# Tuning a minibinder against an archaeal ArsR regulator

The target is an ArsR family transcriptional regulator from Archaeoglobi, possibly just one domain of it. Its largely helical site includes an aromatic-rich face and a stretch near the C-terminus that mixes charged and greasy side chains.

Target sequence: MSKWEEFSHSIDSSREYHERYHRALNNPKRREILKLLASGLSEDEIIRKLGLSRAEFDYHIQILIQGFCLERKDGRLVLTKEGNIINYL

Starting binder, with three helices and 65 residues: NPPEKSWDEAAEIAKRIAEEVVATDLSEEDKYREFSRRVAEELPPAQLKDEGFIFLFLFENILNQ

Here is the predicted structure of the unmutated complex.
């Protein structure tokens, strides 16, 4: 199997991941949240800066986690490598 | 098989290839094929299996600008 066929096959098998990733990143608010987390701001600082309620923030965080951009580790948000794409957009 | 790259190296490679491919006069379908072909020349299959959807997103973001 050629390298092209291997890569093309990998893309097809990850279609669900691709769709969840797109949903997470195709929103200006979520892109800004990721940029601020990547810059080292805390959750409270981001909420204040963006004028969000806790509920609005948690909604966006849930979508970012479902899209592989963030994880919760010991209660803390951690930017994943998938979320680090924000530095290249 | 090319050696595995760091994440930052792979992202930079994918971005460069995406910009070059988007700039051609190929059809959208052929741009996808050319992007995939060129990325597969520089990154190992195991890395593409795990990270390919990230590079595809980057390509599509540039394609749709």
């Amino acid at each position: 199997m050629s390298k092209w066929e291997e890569f093309s096959h990998s893309i097809d098998s990850s279609r669900e991941y691709h769709e969840r990733y797109h949903r997470a990143l195709n929103n200006p608010k979520r892109r800004e949240i990721l940029k601020l987390l990547a810059s080292g701001l805390s959750e409270d600082e981001i909420i204040r800066k963006l004028g969000l309620s806790r509920a609005e923030f948690d909604y966006h965080i849930q979508i970012l986690i479902q899209g592989f951009c963030l994880e919760r580790k010991d209660g803390r948000l951690v930017l994943t490598k998938e979320g680090n794409i924000i530095n290249y957009l | 098989n090319p050696p595995e790259k760091s994440w930052d190296e792979a992202a930079e490679i994918a971005k460069r290839i995406a910009e070059e491919v988007v700039a051609t006069d190929l059809s959208e379908e052929d741009k996808y094929r050319e992007f995939s072909r060129r990325v597969a020349e520089e990154l190992p299959p195991a890395q593409l299996k795990d990270e390919g959807f990230i590079f595809l997103f980057l390509f599509e973001n540039i394609l749709n600008q």

Every structure and every change in binding here is computed, and none is measured. Each variant is built on the best design so far, the current lead, and compared with it.

## 1. Binder position 52

Does G52→P reduce the binder's predicted affinity? Yes, it does. The glycine in helix 3 only grazes target F7, and with proline there is no reliable model of the complex. Proline's rigid backbone may distort the helix here.

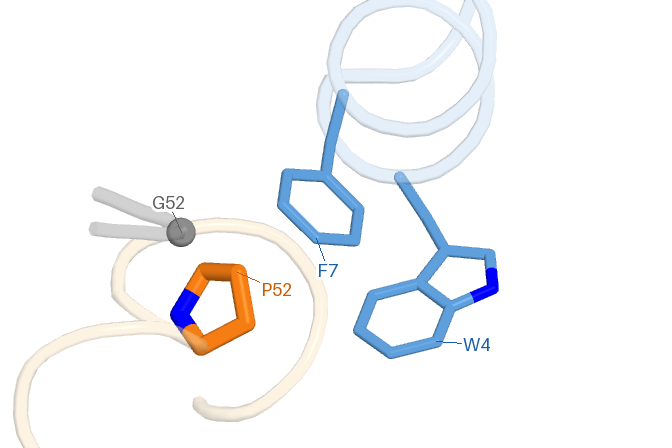
G52→P near target W4 and F7, with the old side chain gray, the new one orange and target residues blue. Dashes in these pictures mark polar contacts in a single prediction; a bond that most other predictions lack is treated as absent in the text.

## 2. Binder position 7

W7→F: good idea or bad idea for binding? Good idea: predicted affinity rises sharply. In helix 1, tryptophan rests against target K81 and I85. Phenylalanine keeps both and adds N84, suggesting that the smaller ring fits better. This variant becomes the current lead.

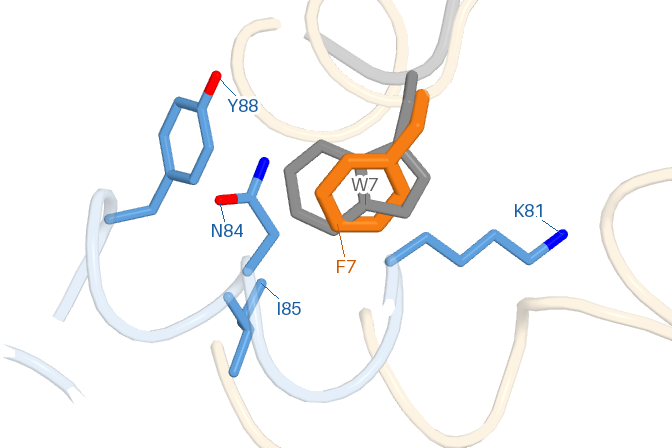
W7→F with target K81, N84, I85 and Y88.

## 3. Binder position 51

Does E51→H improve binding? No, predicted binding is far worse. The glutamate in helix 3 lies against target K81 and forms a salt bridge with it. Histidine hardly reaches that lysine, and binder D50 loses its own bridge to K81. Losing the charge pairing probably explains the drop.

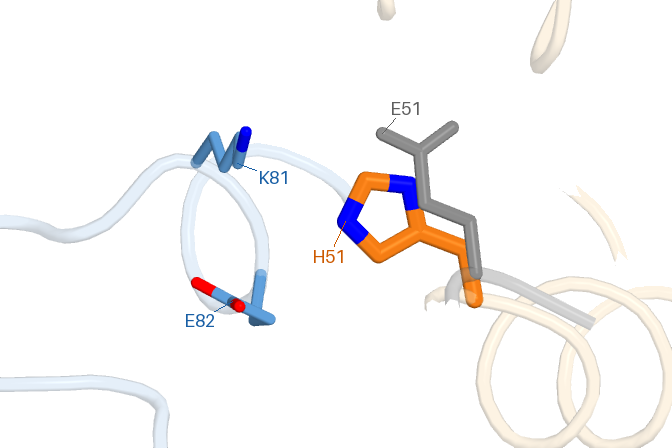
E51→H with target K81 and E82.

## 4. Binder positions 45 and 57

Does P45→H/F57→V lower affinity? Yes, the model says so. Both sit in helix 3. Histidine hydrogen-bonds to target E6, which proline only brushed. But phenylalanine spanned target Y21, H22, L25, N26 and L89, while valine reaches only Y21 and H22. That shrinkage is a plausible cause, though the swaps are not separated.

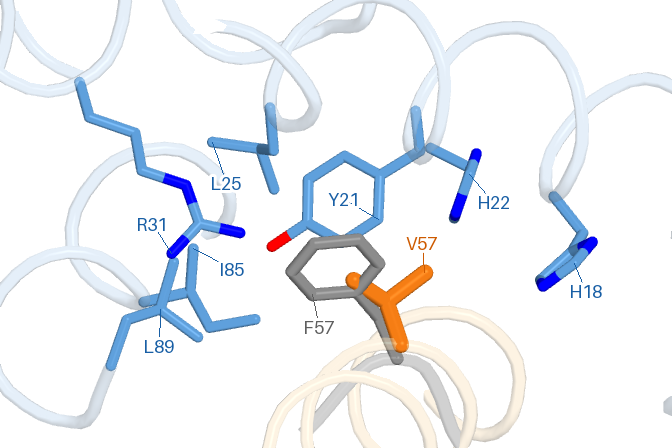
F57→V with target Y21, H22, L25 and L89.

## 5. Binder position 57

What about F57→L, good or bad for binding? Bad, with a steep predicted fall. No trustworthy bound arrangement emerges, so the new contacts are unknown. Leucine is still hydrophobic, which suggests that the patch around target Y21 and H22 needs the breadth of a flat ring.

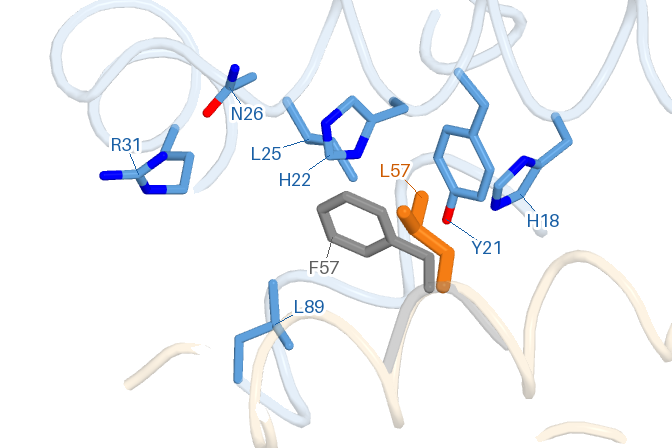
F57→L with target Y21, H22, L25, N26 and L89.

## 6. Binder position 57

Does F57→E strengthen binding? No, it is predicted to weaken it. Glutamate hydrogen-bonds to target H18 and H22 and touches Y21, L25 and I85, but gives up N26 and L89. Binder E60 also loses its bond to H22. The new polar contacts apparently cannot make up for the ring.

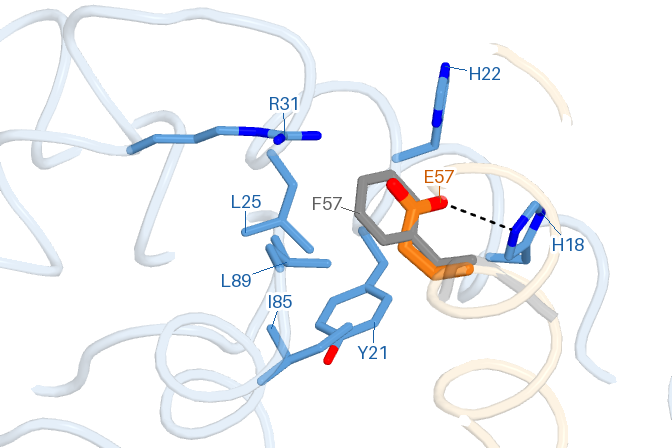
F57→E with target H18, Y21, H22, L25 and I85.

## 7. Binder positions 37 and 57

Does R37→W/F57→V cost affinity? Yes, a great deal in the prediction. R37, in helix 2, has no lasting contact with the target, and this variant cannot be docked with confidence. The ring at 57 is missing again, but tryptophan may share the blame.

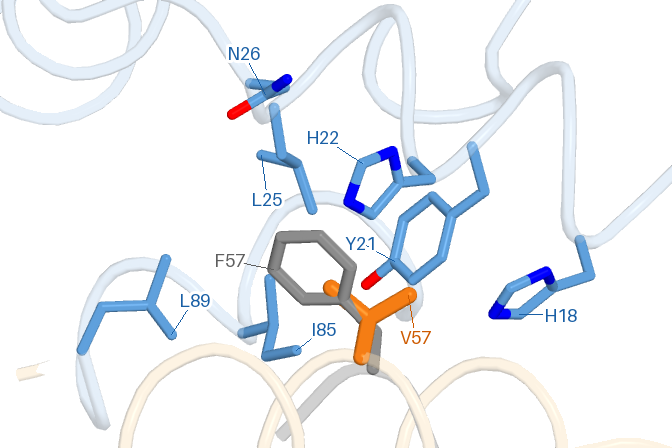
F57→V with target Y21, H22, L25, N26 and L89.

## 8. Binder positions 45 and 61

Is P45→K/N61→L a good move? No, modelled binding drops. Lysine makes no stable target contact. Further along helix 3, asparagine hydrogen-bonded to target R31 and touched L89; leucine touches both but cannot make that bond. Binder F7 also slips off target N84 and I85. Either swap could contribute.

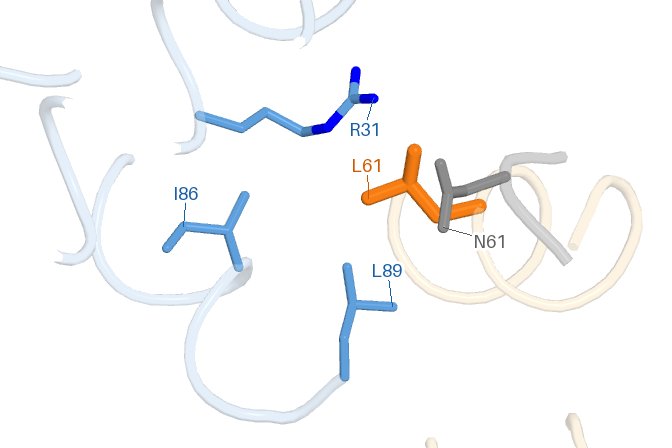
N61→L with target R31, I86 and L89.

## 9. Binder positions 15 and 53

Does K15→R/F53→Y improve binding? No, computed binding is worse. Arginine in helix 1 settles against target Y88, which lysine only skimmed. Tyrosine in helix 3 keeps target Y17, H18 and Y21 but trades E82 for F68. Binder F57 loses target N26, so the helix may sit less well, though neither swap is isolated.

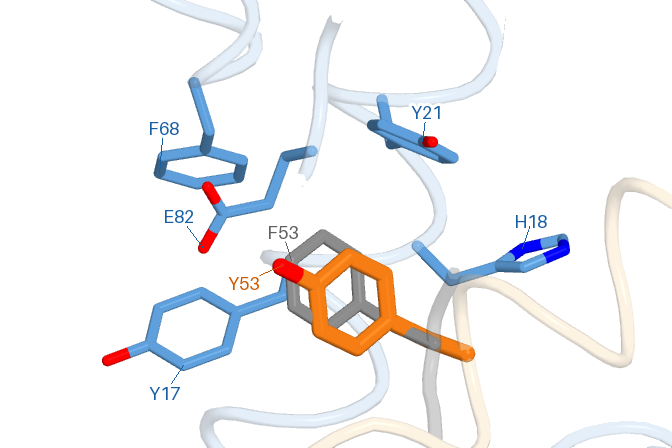
F53→Y with target Y17, H18, Y21, F68 and E82.

## 10. Binder position 48

Does L48→N reduce affinity? Yes, predicted affinity falls. This helix 3 leucine leans on target F7, and its backbone hydrogen-bonds to target S10. Asparagine holds neither contact, probably because a small polar group is a poor partner for the aromatic ring.

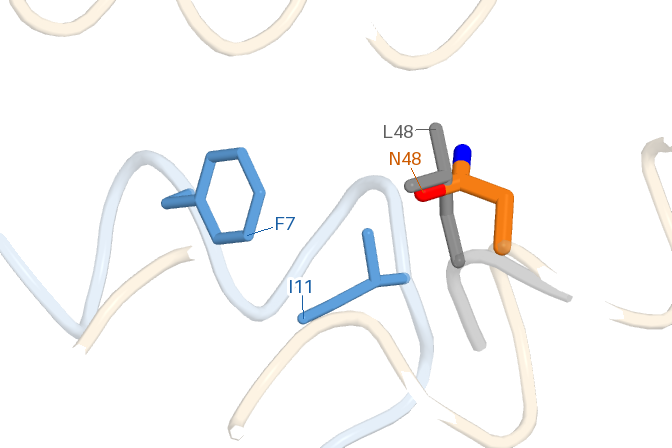
L48→N with target F7 and I11.

## 11. Binder positions 1 and 58

N1→R/L58→Q: good idea or bad? Neither, really: predicted binding holds about steady. Position 1, in a loop, stays clear of the target. In helix 3, leucine touched target I85 and Y88; glutamine keeps I85 and hydrogen-bonds to Y88's backbone, perhaps an even trade. The current lead stays.

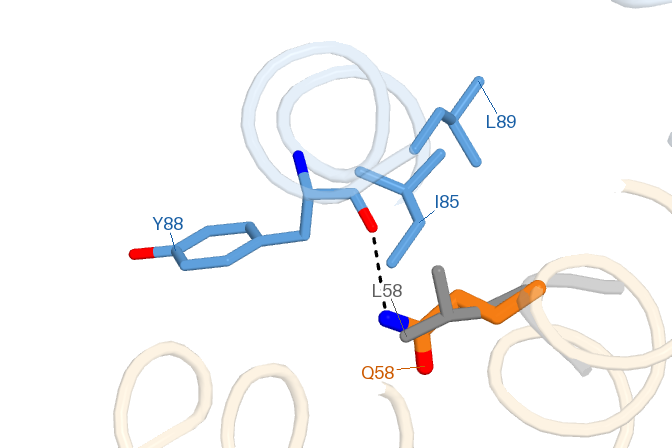
L58→Q with target I85, Y88 and L89.

## 12. Binder position 15

Does K15→F help binding? No, it is predicted to hurt badly. Lysine and phenylalanine alike only brush target Y88, so the contacts do not explain the loss.

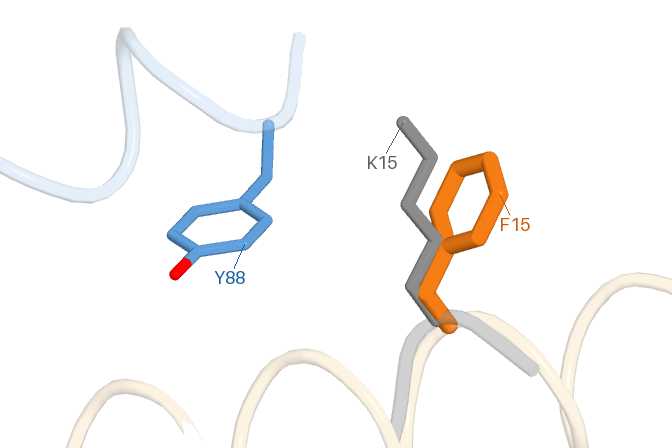
K15→F beside target Y88.

## 13. Binder position 7

Does F7→K weaken binding? Yes, greatly, by the calculation. The ring covered target K81, N84 and I85, whereas lysine reaches only K81. Less hydrophobic contact and a positive charge beside another lysine are likely reasons.

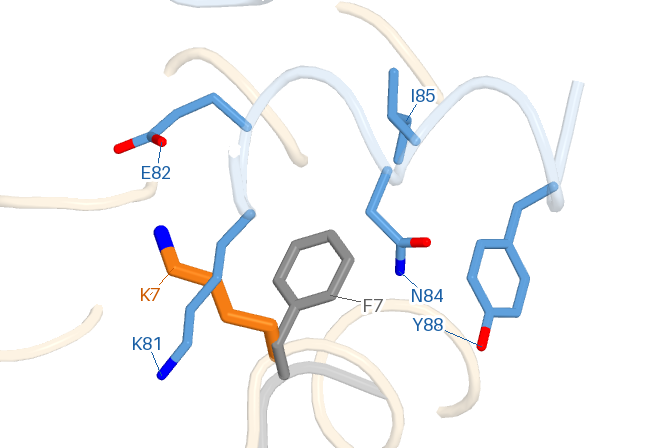
F7→K with target K81, N84 and I85.

## 14. Binder position 39

Is V39→L good or bad for binding? Good: predicted affinity rises. Valine in helix 2 just grazes target F7, and leucine has no consistent target contact, so the interface offers no explanation. Leucine might stabilize the binder's own helices. This variant is now the current lead.

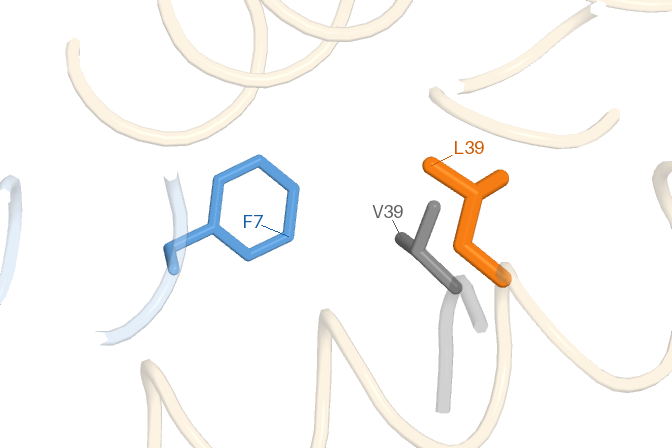
V39→L near target F7.

## 15. Binder positions 7 and 32

Does F7→W/Y32→R improve binding? No, modelled binding is much worse. Tryptophan keeps target K81 and I85 and hydrogen-bonds to N84. In helix 2, arginine loses tyrosine's contact with target K3, and the binder shifts on the target. The result fits the earlier preference for phenylalanine at 7, but both swaps may matter.

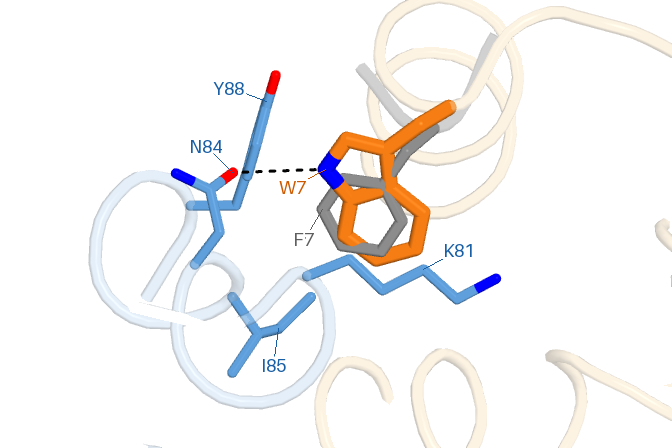
F7→W with target K81, N84, I85 and Y88.

## 16. Binder position 51

Does E51→Q reduce affinity? Yes, in the prediction it does. Glutamine has nearly glutamate's shape but no charge; it loses the salt bridge and scarcely meets target K81. Together with the histidine result, this points to the negative charge as what counts.

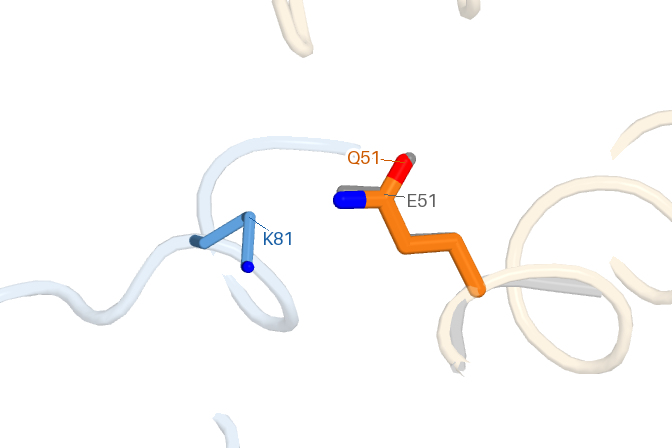
E51→Q beside target K81.

## 17. Binder positions 36 and 53

S36→D/F53→P: good idea or bad? Good idea, as computed affinity rises. Aspartate in helix 2 gives up serine's contact with target F7. Proline leaves target Y21 and E82, keeps Y17 and gains W4. The binder shifts, forming hydrogen bonds from its K15 to target Y88's backbone, its K49 backbone to target W4, and its D50 to target S2.

The new seating may explain the gain, though neither swap can claim it alone. Both carry forward into the current lead.

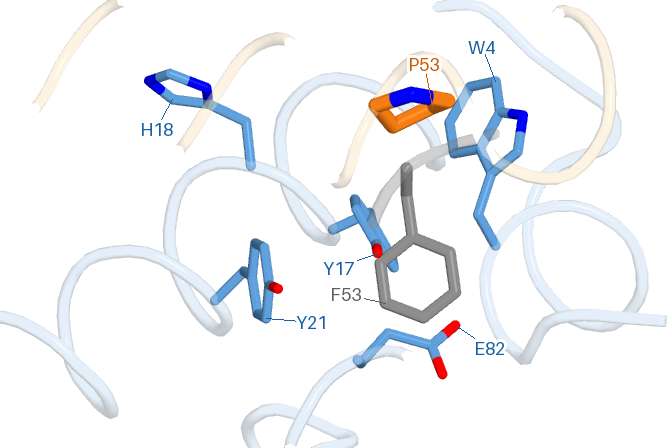
F53→P with target W4, Y17, Y21 and E82.

## 18. Binder position 60

Does E60→Y improve binding? No, predicted binding is far worse. Glutamate in helix 3 hydrogen-bonds to target H22, while tyrosine merely rests against it. This spot seems to favor a carboxylate's hydrogen bond over extra aromatic surface.

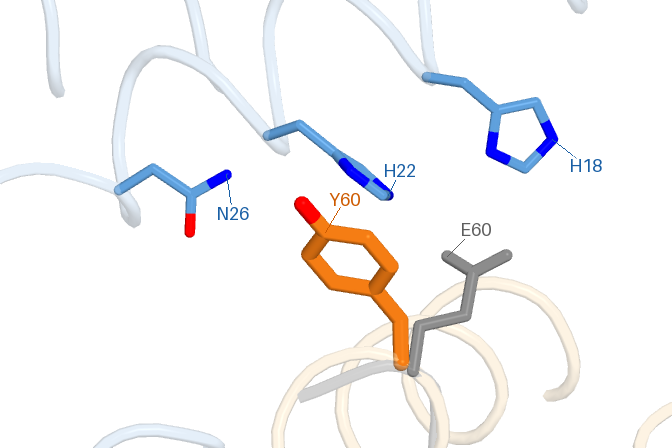
E60→Y with target H18, H22 and N26.

## 19. Binder positions 36 and 39

Does D36→N/L39→A lower affinity? Yes, the predicted loss is large. Neither helix 2 position holds onto the target before or after, yet the binder's K49 backbone loses its bond to target W4. The effect is probably indirect, through the binder's shape or charge, and cannot be assigned to either swap.

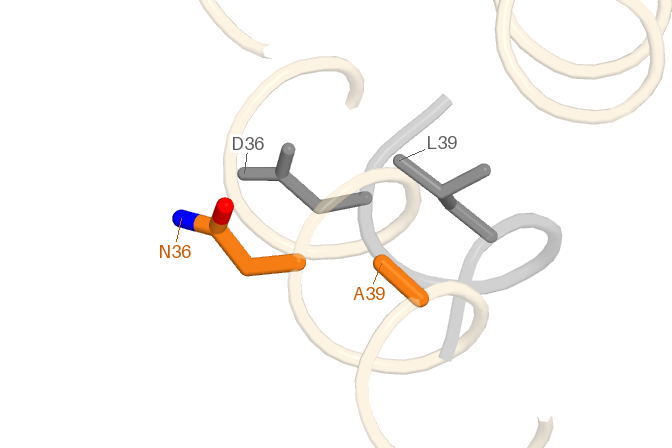
D36→N/L39→A, with no target residue close enough to be drawn.

## What this target wants from a binder

The best design overall is variant 17, carrying W7→F/S36→D/V39→L/F53→P. It is predicted to bind far better than the start, with a confidently modelled interface.

Final sequence: NPPEKSFDEAAEIAKRIAEEVVATDLSEEDKYREFDRRLAEELPPAQLKDEGPIFLFLFENILNQ

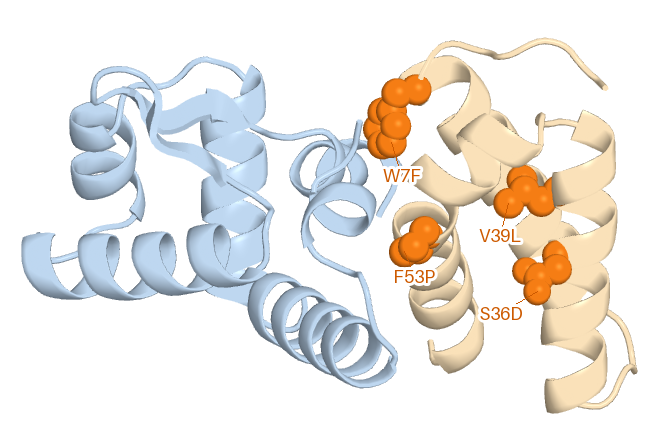
The final complex, with the target pale blue, the binder pale orange and side chains that differ from the start as orange spheres.

The predictions favor phenylalanine at binder position 7, against target K81, N84 and I85, and at 57, across target Y21, H22, L25, N26 and L89. They favor glutamate at 51 to pair with target K81 and at 60 to hydrogen-bond with target H22. Binder L48 and K15 are also worth keeping, as, less certainly, is N61 with its bond to target R31.

Binder D36 and P53 are favored as a pair, with proline against target W4 and Y17, and leucine is favored at 39 despite lacking direct contact. Position 58 appears to tolerate glutamine.

The predictions argue against replacing either phenylalanine, removing the charge at 51, placing proline at 52, or putting the tested aromatic rings at 15 and 60. Even residues that miss the target can matter, so swaps in helix 2 call for care.